Side-chain replacements in a minibinder against a PqqD family chaperone

The target was a PqqD family peptide modification chaperone from Helcobacillus.

Target sequence: MNDRAAIDDRAAPGGGVRYRARPFGFDIDPGGEEAWVGIFPSGPYTHVNAAALLLLMTLEEAEEALTADEVADRMRRDMPDMPSHAAEQLRTVLEEFAADGLVDTA

Starting binder sequence: SPPSSRKNFFEELAEKLAEKKKKMKKKKTEEAIEFEKEFEEFMKELEELRKELAFLKDAGAPSEEIEEVERQIKRLVRRYLIRIFVRVLQ

Backbone model:
Amino acid sequence: MNDRAAIDDRAAPGGGVRYRARPFGFDIDPGGEEAWVGIFPSGPYTHVNAAALLLLMTLEEAEEALTADEVADRMRRDMPDMPSHAAEQLRTVLEEFAADGLVDTA
Amino acid sequence: SPPSSRKNFFEELAEKLAEKKKKMKKKKTEEAIEFEKEFEEFMKELEELRKELAFLKDAGAPSEEIEEVERQIKRLVRRYLIRIFVRVLQ
């Protein structure tokens, strides 16, 4: 048995999962600290804090799906004081977003 | 057993924002005044764009025009959140 049919996966070995924000709308609460996010066309309607909303907007502004490291790099450019442990956590946070139906993976 | 798992950065950031808002409400400093003014200006600008969006939808405007206002709303919100979180992290 040869492995040629099983190895035509073009994903790079050890490459990170890529994330993309699903099309969404939002309503910010009167205090500006939380928001309701609705996923188009008929996805979930989820309550998120403002930091999670910023993460979604960062993903949406990108021209392509991003790895967690690429997301961290973009956020660090905007927020230079973002601590290193935040970058390490982004993979887990993005996996949680995918599980909640807020982002797609590739 | 060990304490609960460490909160993720986004939970920490949201808590810092909430704490900063509480502190600013109690203070009468120039920082507190500017912090509150920035929020009020943001909410006012957001409301104006949401009114424009509602008007365009009610009028049956072309989808391109509606989508542009939706993009403007997202840019406004993203810009505000970056500014506020930069302050929170300092």

All structures and outcomes came from computational prediction, and no binding was measured.

The first variant changed binder phenylalanine 10 to leucine and leucine 13 to valine, and the target was predicted to find it an essentially unchanged partner. Leu10 kept target Ala51, Leu90 and Val93, trading Leu55 and Met75 for Ala52, while Val13 still met Ala51. These smaller hydrophobic residues apparently covered the nonpolar surface adequately. The starting design remained the incumbent, the best design so far.

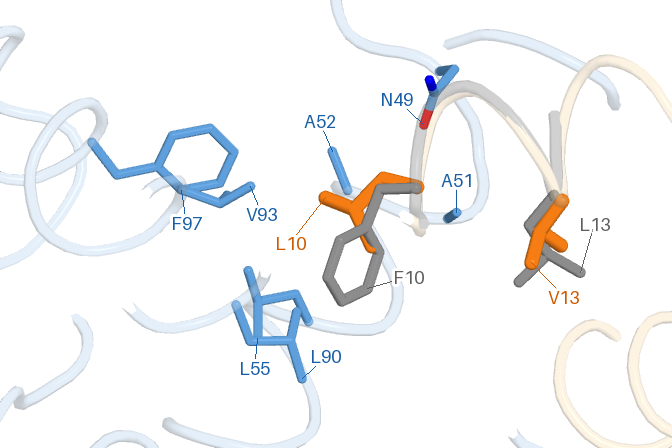
Phenylalanine 10 to leucine and leucine 13 to valine near target Ala51, Leu90 and Val93, with old side chains gray, new ones orange and target residues blue. Only one of the repeated predictions is pictured each time, with dashes for its possible hydrogen bonds; the text goes by what most predictions agree on, which may be fewer bonds.

After arginine 6 to alanine and arginine 50 to lysine, modelled binding moved neither up nor down. Arg6 had only grazed the target. Lys50 lost a hydrogen bond to the backbone of target Phe26 but kept the salt bridge with Asp27, suggesting that either cation could serve.

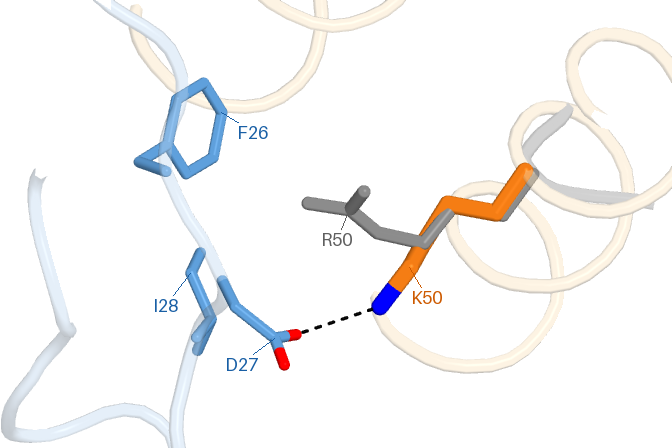
Arginine 50 to lysine beside target Phe26, Asp27 and Ile28.

The variant with asparagine 8 to glutamine and leucine 13 to tyrosine looked like a far worse binder than the incumbent in the prediction. Both positions lost their target partners, Val93 and Ala51 respectively. The binder shifted, and its Phe9 left target Met82, Pro83 and Ala86. Tyrosine may have been too bulky, although neither replacement was tested alone.

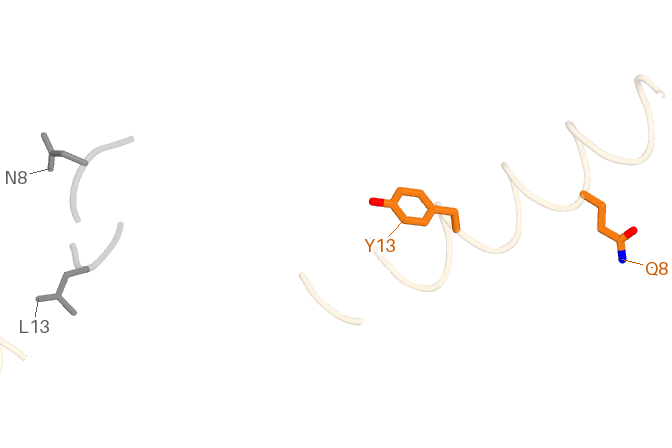
Asparagine 8 to glutamine and leucine 13 to tyrosine, with the old binder laid onto the new pose and no target residue near enough to draw.

Changing phenylalanine 10 to proline and leucine 89 to valine gave poorer predicted binding. Pro10 reached target Ala51 and Val93 but not Leu55, Met75 or Leu90, and Val89 kept Asp81 but lost Met79. Reduced hydrophobic burial probably outweighed a new salt bridge between binder Arg6 and target Glu96.

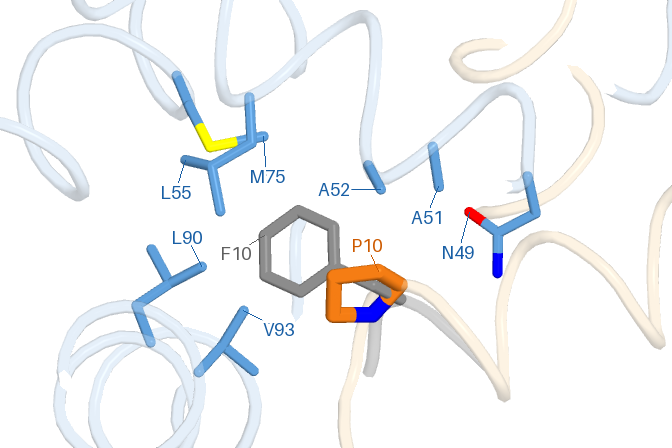
Phenylalanine 10 to proline among target Ala51, Leu55, Met75, Leu90 and Val93.

The computed affinity conferred by leucine 13 to proline and arginine 78 to glutamate trailed the incumbent's by a wide margin. Arg78 had formed salt bridges with target Glu61 and Asp78, whereas Glu78 set a negative charge against both. Pro13 lost target Ala51, and the binder shifted. Charge repulsion and proline's disruption of the first helix were both plausible causes.

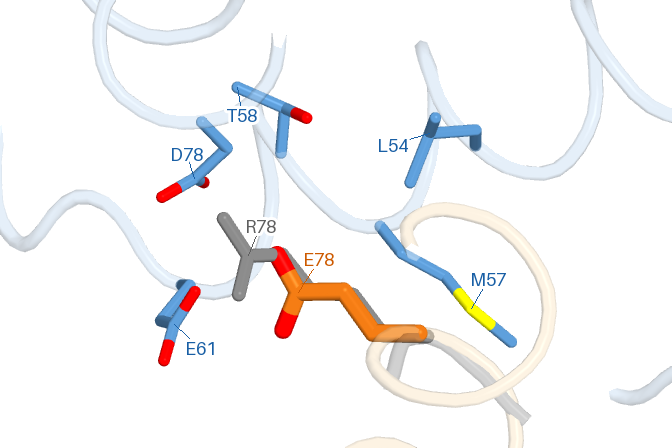
Arginine 78 to glutamate near target Met57, Glu61 and Asp78.

With phenylalanine 10 to valine and leucine 81 to lysine, the target was expected to find the binder a much looser partner. The model could not place this variant reliably, so its contacts were unknown. Valine may have underfilled the site of Phe10, and lysine may have brought a charge against target Leu53 and Leu54, where Leu81 had rested.

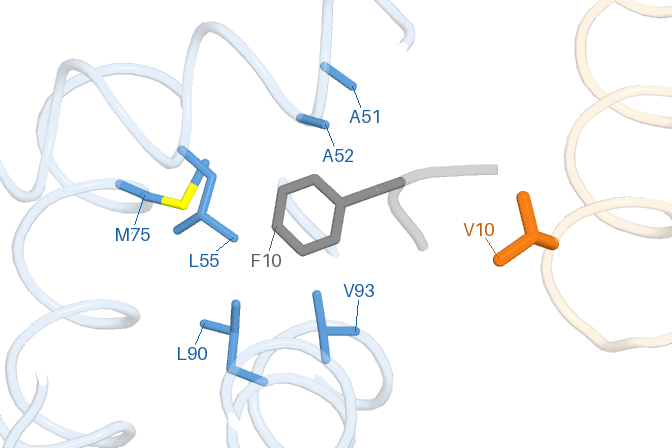
Phenylalanine 10 to valine, laid onto the earlier design's pose, among target Ala51, Leu55, Met75, Leu90 and Val93.

Per the model, binding moved downward after asparagine 8 to histidine and isoleucine 82 to alanine. His8 added target Gln89 and Thr92 to its contact with Val93, but Ala82 no longer reached Leu54. Elsewhere, binder Phe10 lost target Leu55, and binder Lys21 lost its salt bridge with Glu33. These losses apparently outweighed the gain.

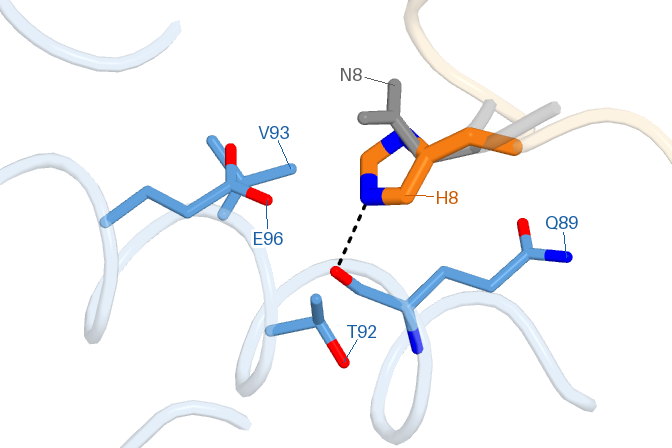
Asparagine 8 to histidine near target Gln89, Thr92 and Val93.

The variant with alanine 18 to valine and lysine 74 to histidine looked like a better binder in the prediction. Val18 rested against target Glu33, which alanine had only brushed, while binder Leu17 lost that contact. His74 hydrogen-bonded to target Glu60 in place of the lysine's salt bridge, and stayed against Phe24 and Phe26, though it lost Met57 and a hydrogen bond to the Phe24 backbone. A polar ring may suit this mixed aromatic and acidic patch, but the replacements were not separated. Both were carried forward in the new incumbent.

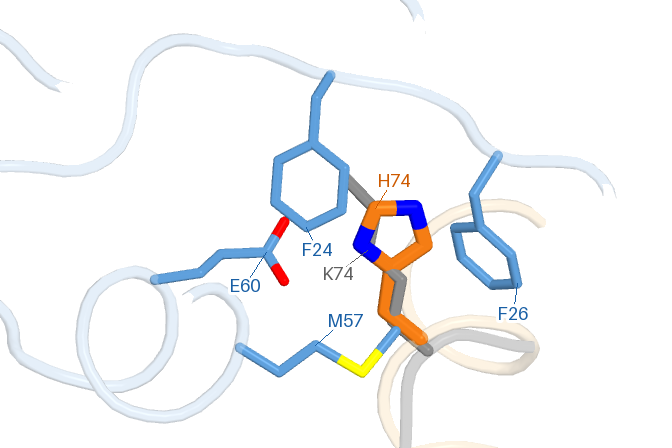
Lysine 74 to histidine beside target Phe24, Phe26, Met57 and Glu60.

Asparagine 8 to glycine with valine 86 to isoleucine showed poorer modelled binding. Asn8 had lain against target Gln89 and Val93, whereas Gly8 only skimmed Gln89. Ile86 met target Met79 just as valine had. The lost side chain and a more flexible loop at position 8 offered a possible explanation.

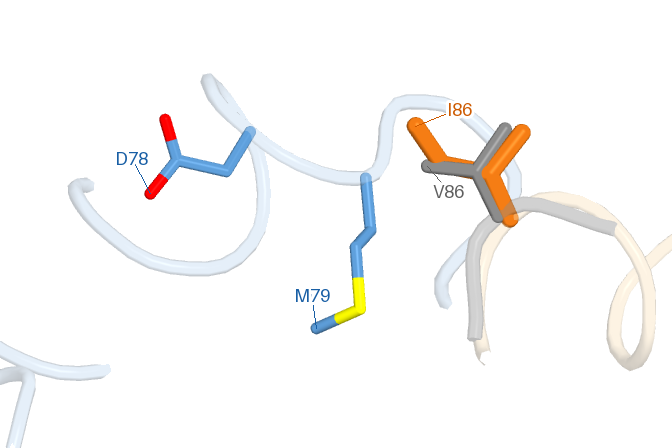
Valine 86 to isoleucine near target Asp78 and Met79.

The predicted affinity with phenylalanine 39 to tyrosine and leucine 81 to isoleucine trailed that of the incumbent. Tyr39 gained a hydrogen bond to the backbone of target Gly31 but lost Gly32, and Ile81 added Ala50 to Leu53 and Leu54. Binder Leu13 slipped off target Ala51. These mixed changes did not clearly explain the decline.

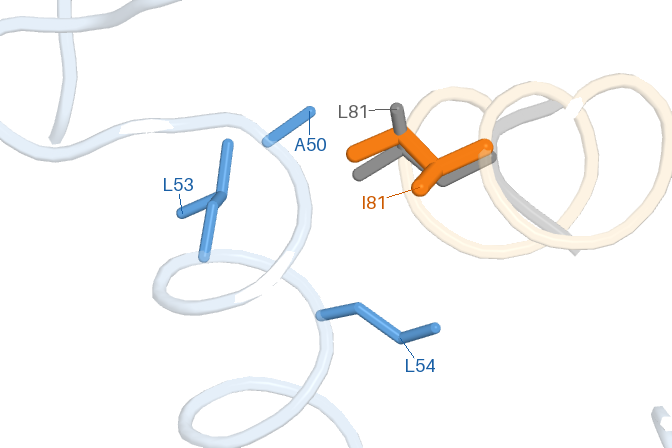
Leucine 81 to isoleucine against target Ala50, Leu53 and Leu54.

When phenylalanine 10 to leucine was combined with phenylalanine 85 to asparagine, the target was predicted to find the binder a far looser partner. Leu10 stayed in its hydrophobic site, but Asn85 made only glancing contact with target Ala50, Ala51 and Leu54, which the ring had covered. Because Leu10 had been tolerated earlier, the small polar side chain at 85 was the likelier cause.

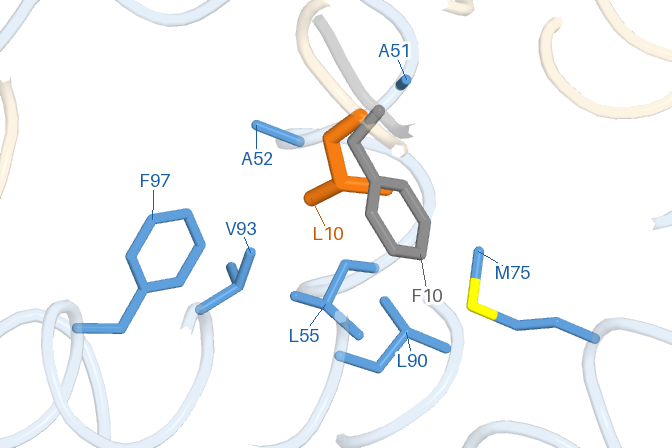
Phenylalanine 10 to leucine among target Ala51, Ala52, Leu55, Leu90 and Val93.

After lysine 27 to glutamate and methionine 43 to glutamine, computed binding moved upward. Binder position 27 had no persistent target contact in either form. Met43 had leaned on target Pro30, and Gln43 instead hydrogen-bonded to its backbone, while binder Phe42 lost target Ile28. An amide plausibly suited this loop backbone, although an indirect effect of Glu27 could not be excluded. This variant became the incumbent, carrying both replacements forward.

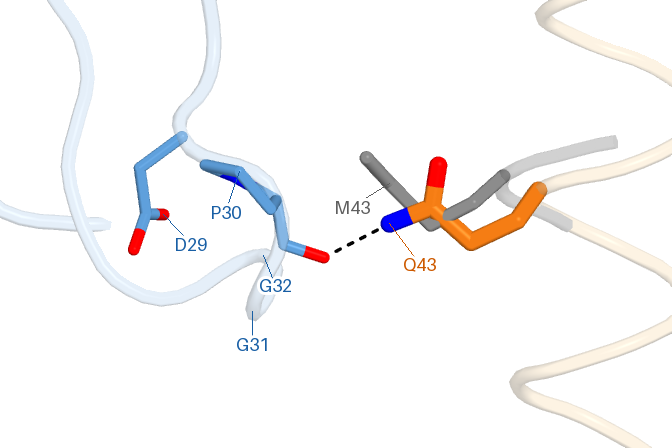
Methionine 43 to glutamine beside target Asp29, Pro30, Gly31 and Gly32.

The variant with phenylalanine 39 to glycine and leucine 89 to valine looked like a worse binder in the model. Gly39 gave up the ring's contact with target Gly31, and Val89 again fell short of Met79. Both replacements removed nonpolar surface, and glycine may also have loosened the second helix.

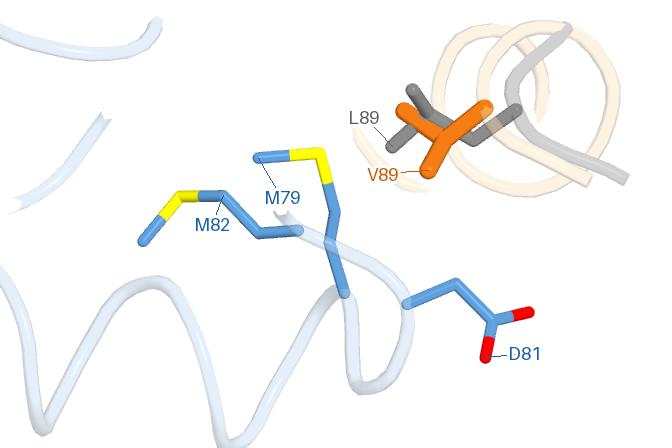
Leucine 89 to valine near target Met79, Asp81 and Met82.

Glutamate 11 to aspartate with valine 18 to glutamine showed about the same predicted binding as the incumbent. Asp11 gained a hydrogen bond to target Asn49, while Gln18 held Glu33 only faintly and binder Arg50 lost its salt bridge with target Asp27. Gains and losses may have cancelled, and neither replacement was kept.

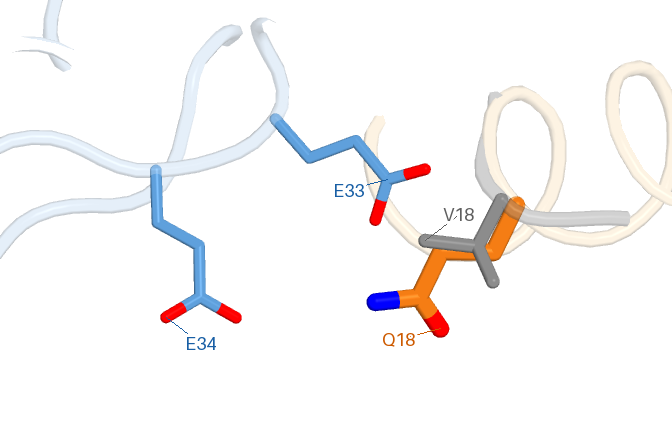
Valine 18 to glutamine near target Glu33 and Glu34.

The expected affinity with glutamine 43 to histidine and valine 77 to isoleucine fell below the incumbent's. His43 preserved the hydrogen bond to target Pro30, and Ile77 kept Phe26 and Met57. However, binder Ile73 lost target Phe26 and binder Phe10 lost Leu55, so the added bulk may have disturbed the fit elsewhere.

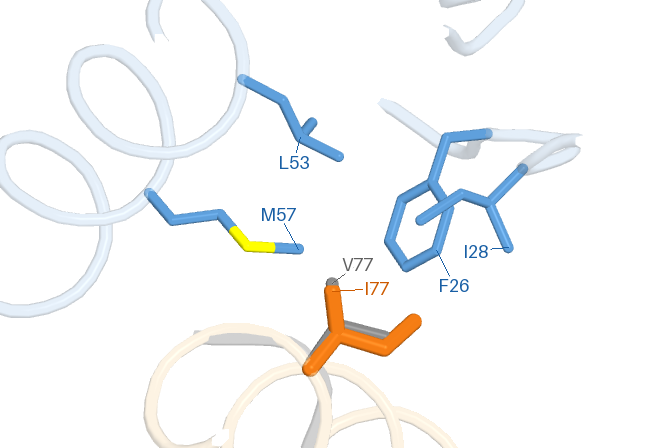
Valine 77 to isoleucine among target Phe26, Ile28, Leu53 and Met57.

With leucine 13 to valine and alanine 14 to serine, the target was predicted to find the binder a looser partner. Val13 scarcely reached target Ala51, while Ser14 added a hydrogen bond to Asn49. Val13 had been tolerated when it kept Ala51, so the weakened contact, or serine's lower helix propensity, may have been responsible.

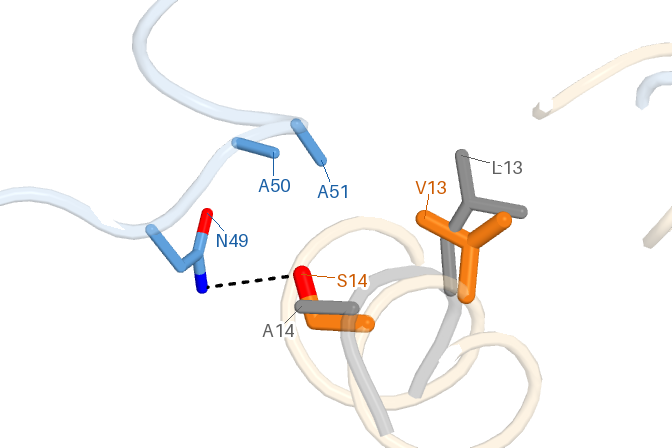
Alanine 14 to serine and leucine 13 to valine near target Asn49, Ala50 and Ala51.

The best design carried alanine 18 to valine, lysine 27 to glutamate, methionine 43 to glutamine and lysine 74 to histidine. It was predicted to bind far better than the starting design, with a confidently modelled interface.

Final binder sequence: SPPSSRKNFFEELAEKLVEKKKKMKKEKTEEAIEFEKEFEEFQKELEELRKELAFLKDAGAPSEEIEEVERQIHRLVRRYLIRIFVRVLQ

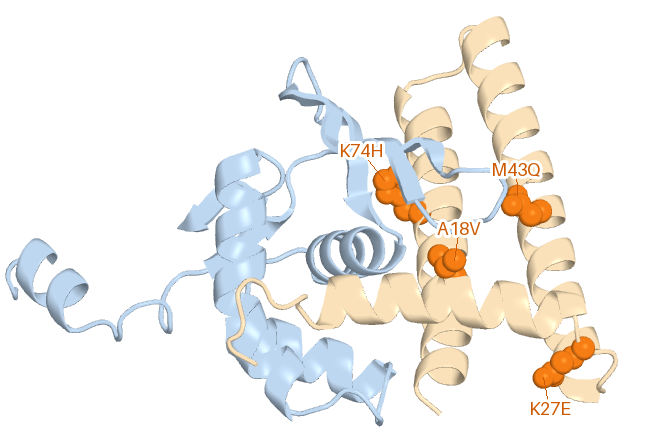
The final complex, with the target pale blue, the binder pale orange and side chains that differ from the start as orange spheres.

Overall, the predictions favored a hydrophobic center built from the binder's first and third helices. Position 10 called for phenylalanine or leucine against target Ala51, Leu90 and Val93, flanked by Phe9 on target Met82 and Pro83 and an aliphatic residue at 13 reaching Ala51. Binder Leu81, Ile82 and Phe85 covered the surface around target Leu54, Val77 met Phe26 and Met57, and Val86 and Leu89 reached Met79.

At the rim, the predictions favored cations at binder positions 21, 50 and 78, facing target Glu33, Asp27 and Asp78 respectively. The best design also placed His74 by target Phe24, Phe26 and Glu60, Gln43 at the Pro30 backbone, Val18 on Glu33, Phe39 on Gly31 and Asn8 on Val93.

The predictions disfavored variants with polar or charged residues at 81 or 85, an acid at 78, tyrosine at 13, proline or glycine at the interface, valine at 10 or 89, or alanine at 82. An added hydrogen bond did not by itself ensure a gain. Because replacements were always made in pairs, each preference for a single position remained an inference.